Designing an antibody Fv against a Burkholderiales cytochrome c

The target was a cytochrome c from Burkholderiales, or possibly one domain of that protein. The binding site lay almost entirely on helices, where small and nonpolar side chains sat among charged ones.

Target sequence: MRRHATALFAVLLVLAGHVMSAQFEVDSDLMRNIEDTTKSLDSNVSLKDAKSAAAEAKELATLFAQVEDFYARKGDATDAVGFSRKTHDLAEQVIKAVDAGDYDTASTTVIALARSCKSCHEVYKK

Starting Fv: VH: EVQLVQSGAEVKKPGASVKVSCKASGYTSDNSIYHWVRQAPGQGLEWIGGIFPAFGFGYYRRKFQGRVTMTADTSTSTVYMELSSLRSEDTAVYYCARDAPRRRGGLLGIAYWGQGTLVTVSS VL: DVQVTQSPSSLSASVGDRVTITCRSSQSLDEFSILQSFSWYLHKPGKAPQLLIYDASNRASGVPDRFSGSGSGTDFTLTISSLQPEDFATYYCLQTDPDEDTFGQGTKVEIK

Predicted complex (target, then binder):
Amino acid sequence: MRRHATALFAVLLVLAGHVMSAQFEVDSDLMRNIEDTTKSLDSNVSLKDAKSAAAEAKELATLFAQVEDFYARKGDATDAVGFSRKTHDLAEQVIKAVDAGDYDTASTTVIALARSCKSCHEVYKK
Amino acid sequence: EVQLVQSGAEVKKPGASVKVSCKASGYTSDNSIYHWVRQAPGQGLEWIGGIFPAFGFGYYRRKFQGRVTMTADTSTSTVYMELSSLRSEDTAVYYCARDAPRRRGGLLGIAYWGQGTLVTVSS
Amino acid sequence: DVQVTQSPSSLSASVGDRVTITCRSSQSLDEFSILQSFSWYLHKPGKAPQLLIYDASNRASGVPDRFSGSGSGTDFTLTISSLQPEDFATYYCLQTDPDEDTFGQGTKVEIK
């Protein structure tokens, strides 16, 4: 009885692991979403909408952690790994600036983030 | 009101490096974007690259990638451009410049300029 | 890479003349619109460049209203409605885009 229950748990955990590791793709739809989110983030920082700005910056931080991991596992993409990490870190700094009420810093940081996003996009197009 | 004061003229030999400084005064925010722009004799303006001093994040025109590094010291309100492997065609006046703040009504207009630094590269 | 072509490369004019300078980008800059800008500068020998127009049509602080900018997409124009003695200089457009900033090659405005 315990051996059958243990085997069933192991099978379920493996299936759950496969579902949780669903394939992340860097494609044109993702790049369009990143561009749109970055434009919305700039607008929300300009409006001093802290809640929306923090949420969008967090979304970008999460996406670029995934983009960094994708290129690190793909290999031969050292530049894309570097740009993805930088973009992630800039998104976290937008959150920090917004939390501090420093919208001048937040606005400049979004511009830096957008330039780093574009550099990563150029590596994707290869 | 923002003033950018650059380091003095330099004479260098081919293959050397040059580091030009740009000190900002009358300014209170470290969150601006700085640019370096040059003009060779008889030529137009050429953008070299930019830096976000608060992040130490530089971005460069492709033709300078690998030869240029831009850095900042926020404690002294100073930005730097270092250009390596100098050639005679790098002889130019080098300007540092700074964007207007976005809240002052604009995207990325380069509003404040240093006086320029002549770099001469000759044997 | 983006090319910015400025026309004319030089012109001769008299005080009071209307002057028009154009810039054309080799491609549309629709992606990452928050990084896109078009600006105009005045440059005299021995002096630093001076911002005249930012974001295609906005005069910078202290710039006289005889200077105006217009355009969108790939085509941009600087107009000086009535040229003054201090306006004899070289004029540059600058296209800011996600990859890099690109100056036009310049237009030298000389006294006739």

All structures and outcomes described here were computed, and none came from an assay. Residues are numbered sequentially along each chain, not by an antibody convention.

In the starting model, heavy-chain Phe52, Phe55 and Phe57 gathered around target Ala112, while light-chain Ile34 and Leu35 covered target Ile111 and Ala114. Heavy-chain Arg102 formed a salt bridge with target Asp42. Each candidate was made from the best design so far, the incumbent, and compared with it.

1. Under light-chain E31Q, in CDR-L1, the interface was predicted to become neither stronger nor weaker. Light-chain Glu31 had formed a salt bridge with target Lys118 but also lay near the like charges of target Glu35 and Glu122. The neutral glutamine only grazed target Glu35 and Lys39, and heavy-chain Ile33 and Phe55 gained contact with target Thr108. The lost attraction and the relieved repulsion may have cancelled. The starting design remained the incumbent.

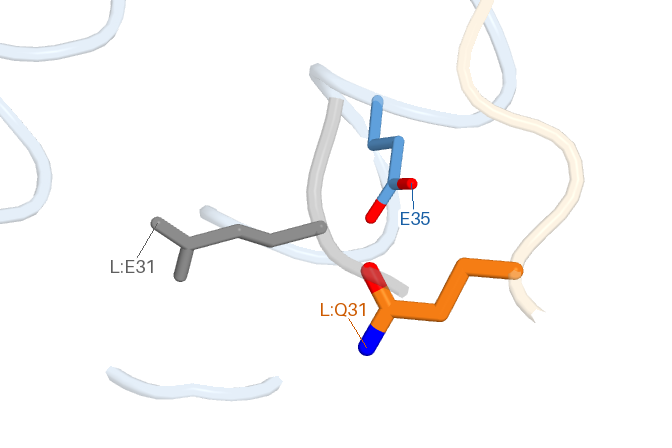
Light-chain E31Q near target Glu35, with the old binder laid onto the new pose, the old side chain gray, the new one orange and the target residue blue. The close-ups each come from a single predicted structure, whose polar contacts are dashed; the description keeps to bonds found in a majority of the models.

2. Light-chain E31D and F32M, both in CDR-L1, gave a likely better binder than the incumbent. The shorter aspartate made no steady target contact, giving up both the salt bridge and the repulsions of the glutamate. The phenylalanine had rested on target Glu35, Cys117 and Lys118, whereas methionine only brushed target Ser43. Elsewhere, heavy-chain Arg62 gained a salt bridge with target Glu122 and heavy-chain Phe55 a backbone hydrogen bond to target Lys86, although light-chain Ile34 and Leu35 lost some packing. The benefit may have come from this wider adjustment, and neither mutation could be credited alone. Both were carried forward.

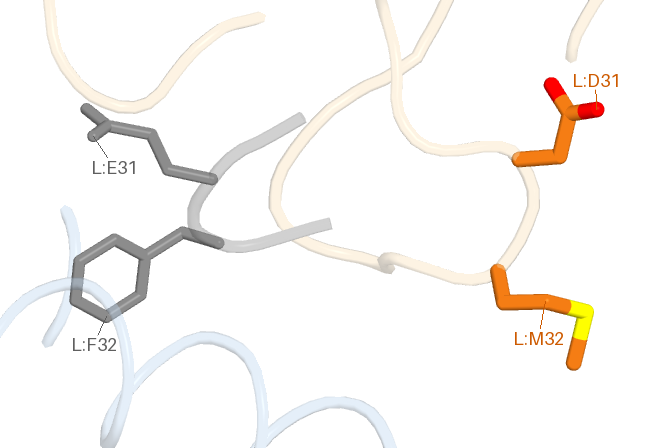
Light-chain E31D and F32M, with the old binder laid onto the new pose.

3. When heavy-chain F57R was applied in CDR-H2, binding was expected to weaken greatly. The phenylalanine ring had lain against target Lys86, Ala112, Arg115 and Ser116. The mutant could not be placed reliably on the target, so its contacts were unknown. A ring can pack along the hydrocarbon stems of lysine and arginine, and replacing it with another positive charge probably traded that packing for repulsion. The incumbent was retained.

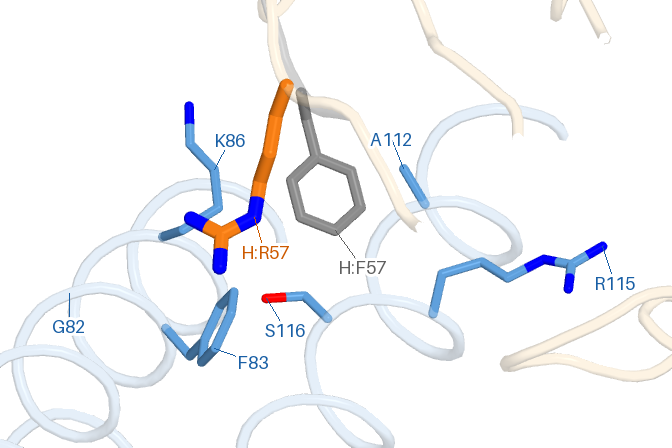
Heavy-chain F57R laid onto the earlier design's pose, among target residues including Lys86, Ala112, Arg115 and Ser116.

4. Calculations indicated that light-chain L35R in CDR-L1, with light-chain D99Q in CDR-L3, strongly disfavored complex formation. The leucine had packed against target Asp42, Ile111 and Ala114, and arginine replaced these contacts with a salt bridge to Asp42. Heavy-chain Leu107 also lost contact with target Ile111. The glutamine kept the aspartate's packing against target Lys118 and removed a like charge near target Glu122. The apparent electrostatic gains may have been outweighed by uncovering a nonpolar patch, though the two mutations were not tested separately. Neither was kept.

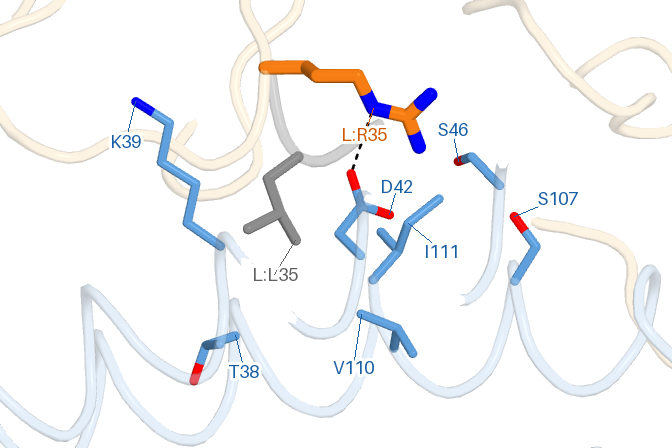
Light-chain L35R, with target residues including Lys39, Asp42, Val110 and Ile111.

5. In the mutant carrying heavy-chain N31R in CDR-H1 and light-chain P98I in CDR-L3, predicted binding was diminished. The asparagine had made a hydrogen bond to target Thr105 and a backbone hydrogen bond to target Thr108. Arginine touched both threonines but bonded to neither. At light-chain position 98, contact moved from target Ala114 to Lys118. The lost hydrogen bonds were a plausible cost, as was the removal of a loop-stiffening proline. The incumbent stood.

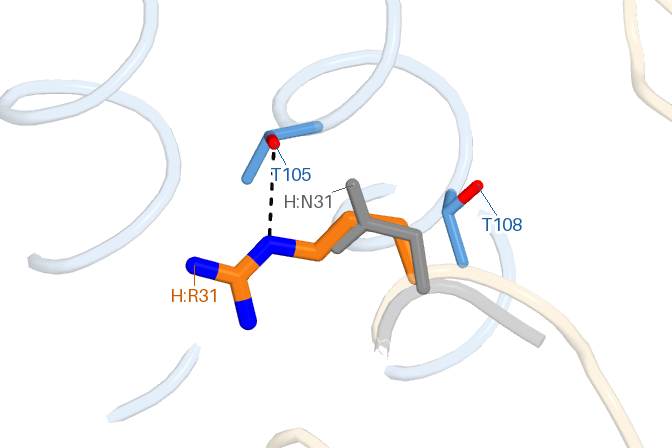
Heavy-chain N31R beside target Thr105 and Thr108.

6. Under heavy-chain F52L in CDR-H2 and light-chain L35F in CDR-L1, the modelled interface became far weaker. Heavy-chain Phe52 had spanned target Thr108, Ile111, Ala112 and Arg115, but leucine reached only Thr108 and Ala112. The new light-chain ring kept target Ala114 while leaving Asp42 and Ile111 for Glu35, Thr38 and Lys39. Both positions thus withdrew from target Ile111, a loss that new polar contacts elsewhere apparently could not repay. The pair was discarded.

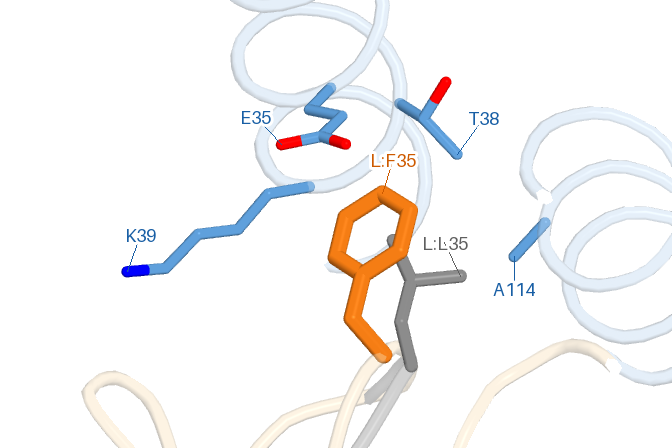
Light-chain L35F near target Glu35, Thr38, Lys39 and Ala114, with the old binder laid onto the new pose.

7. Heavy-chain A54L, in CDR-H2, gave a binder predicted to be better than the incumbent. The alanine had made no steady target contact, and leucine only skimmed target Thr105, but the pose shifted. Backbone hydrogen bonds formed from heavy-chain Gly105 to target Ser46 and from light-chain Asp31 to target Lys39, which light-chain Ile34 now touched as well. Heavy-chain Phe55 lost its bond to target Lys86, and light-chain Pro98 left target Ala114. The larger side chain probably acted by reseating the Fv more than through its own contact. This candidate became the incumbent.

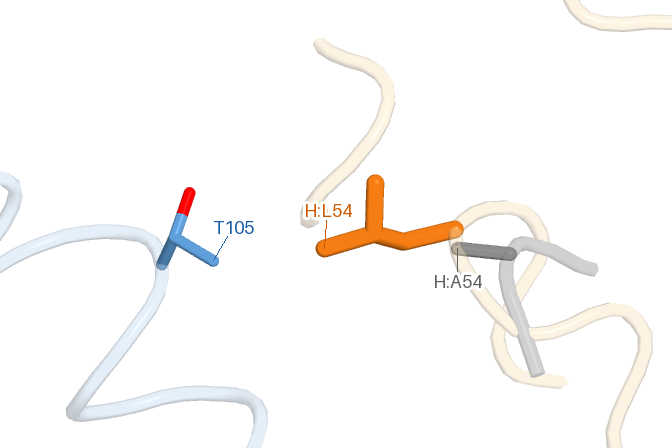
Heavy-chain A54L beside target Thr105.

8. With heavy-chain N31S applied, contact with the target was expected to weaken. Serine preserved the backbone hydrogen bond to target Thr108 but lost the asparagine's packing against that residue, and light-chain Ile34 lost contact with target Val110. Together with the earlier arginine variant, this suggested that a polar side chain of intermediate size fitted the position. The asparagine stayed.

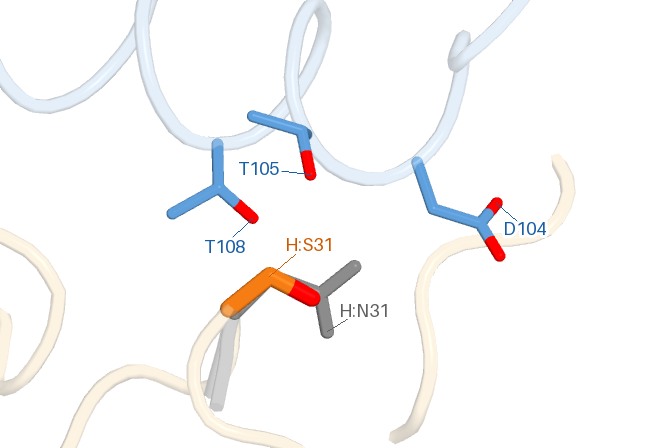
Heavy-chain N31S with target Asp104, Thr105 and Thr108.

9. Calculations indicated that heavy-chain I33F, in CDR-H1, disfavored complex formation. Isoleucine had touched target Ile111, whereas the ring lay against target Arg115. Heavy-chain Phe57 lost target Ala112, Arg115 and Ser116 and met Leu90 instead, while heavy-chain Tyr59 gained hydrogen bonds to target Ala112 and Ser116. The added bulk seemed to disturb the neighboring aromatic packing as well as giving up Ile111. The mutation was dropped.

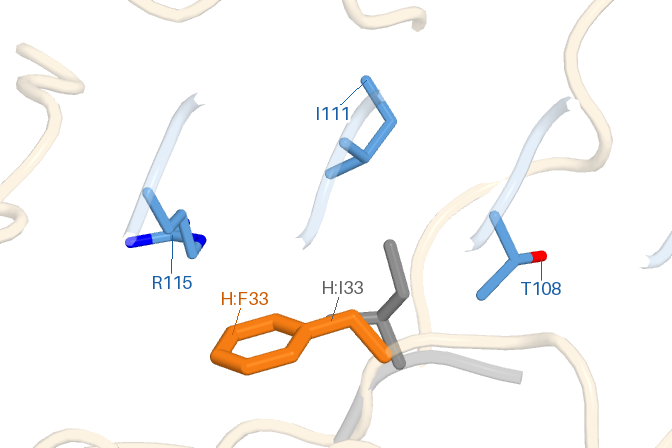
Heavy-chain I33F with target Thr108, Ile111 and Arg115.

10. In the mutant combining heavy-chain N31S with heavy-chain G58P in CDR-H2, computed binding was diminished. Serine kept the backbone hydrogen bond to target Thr108 but packed against Thr105 instead of Thr108. Neither glycine nor proline made steady target contact, and light-chain Asp31 lost its backbone bond to target Lys39. The proline thus failed to rescue the serine, and the incumbent was unchanged.

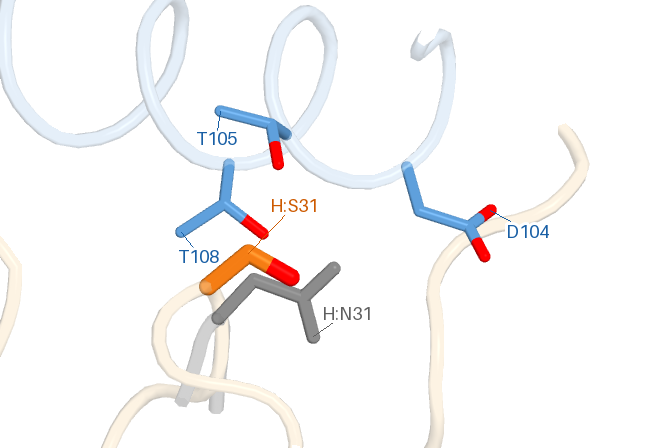
Heavy-chain N31S in this double mutant, near target Asp104, Thr105 and Thr108.

11. Under heavy-chain N31S and S32Y, both in CDR-H1, the interface was predicted to become weaker. The new Ser31 touched target Asp104 and hydrogen-bonded to target Thr105, keeping the backbone bond to Thr108 but not the packing. The tyrosine, at a position previously without steady contact, packed against and hydrogen-bonded to target Asp104. However, heavy-chain Phe57 lost target Arg115 and Ser116, and light-chain Asp31 lost its backbone bond to target Lys39. New hydrogen bonds must compete with water, and these probably did not offset the losses. Neither mutation was retained.

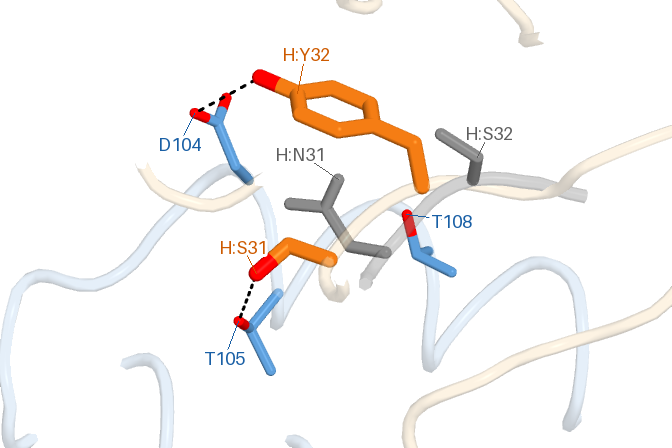
Heavy-chain N31S and S32Y with target Asp104, Thr105 and Thr108.

12. Heavy-chain G58P alone gave what was expected to be a poorer binder than the incumbent. The position had no steady target contact before or after, and the only change was that heavy-chain Phe57 gained target Leu90, so the contacts did not explain the result. Proline may have restricted a backbone conformation open to glycine. The glycine was kept.

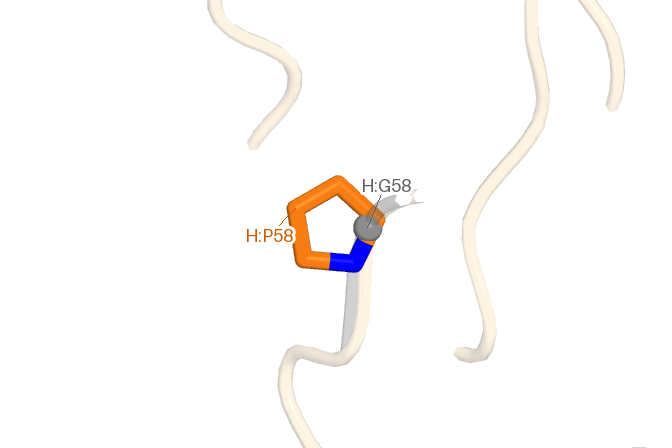
Heavy-chain G58P in close-up.

13. When heavy-chain I110M in CDR-H3 and light-chain S33N in CDR-L1 were applied, predicted binding persisted essentially unchanged. Neither original residue had engaged the target steadily. Nor did the methionine, and the asparagine made only glancing contact with target Glu35. These substitutions were probably tolerated because they lay outside the main interface. The incumbent remained in place.

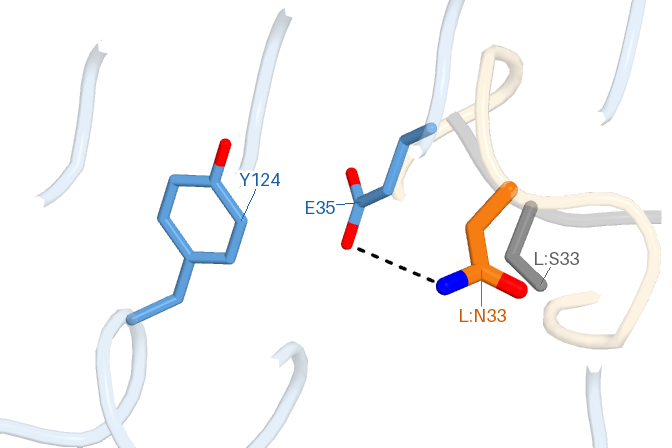
Light-chain S33N with target Glu35 and Tyr124.

14. Calculations indicated that light-chain D101N, in CDR-L3, disfavored complex formation. The aspartate had formed a salt bridge with target Arg115, whereas asparagine had no lasting target contact. Light-chain Pro98 gained a backbone hydrogen bond to that arginine, and light-chain Ile34 lost target Val110. Because the two side chains are nearly the same size, the missing charge was the likeliest cause. The aspartate was retained.

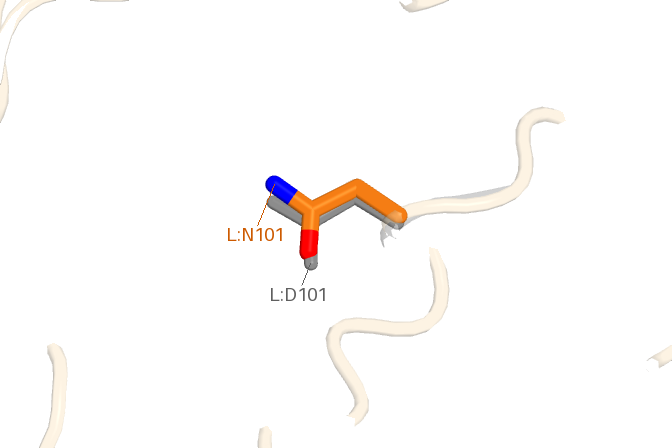
Light-chain D101N, with the old binder laid onto the new pose.

The best design overall was candidate 7, which carried light-chain E31D and F32M and heavy-chain A54L. It was predicted to bind far better than the starting Fv, and its interface was modelled with confidence.

Final Fv: VH: EVQLVQSGAEVKKPGASVKVSCKASGYTSDNSIYHWVRQAPGQGLEWIGGIFPLFGFGYYRRKFQGRVTMTADTSTSTVYMELSSLRSEDTAVYYCARDAPRRRGGLLGIAYWGQGTLVTVSS VL: DVQVTQSPSSLSASVGDRVTITCRSSQSLDDMSILQSFSWYLHKPGKAPQLLIYDASNRASGVPDRFSGSGSGTDFTLTISSLQPEDFATYYCLQTDPDEDTFGQGTKVEIK

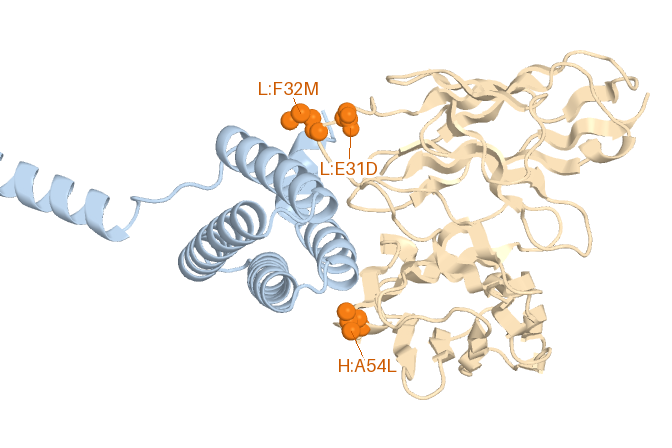
The whole final complex, with the target pale blue, the binder pale orange and the side chains that differ from the start as orange spheres.

Against this target, the predictions favored a closely fitted nonpolar cover over the helix running from target Thr108 to Arg115. It was supplied by aromatic rings at heavy-chain Phe52, Phe55, Phe57 and Tyr59 and aliphatic side chains at heavy-chain Ile33 and light-chain Ile34 and Leu35. Complementary charges surrounded it, pairing light-chain Asp101 with target Arg115, heavy-chain Arg102 with target Asp42, and light-chain Asp31 with target Lys39. Among the residues tried, the predictions also preferred heavy-chain Asn31, Leu54 and Gly58, and light-chain Met32 together with Asp31, although several of these had little direct contact. They disfavored arginine at heavy-chain position 57, a ring at heavy-chain position 33, loss of the charge at light-chain position 101, and candidates that gave up packing against target Ile111, even when new salt bridges or hydrogen bonds appeared in return.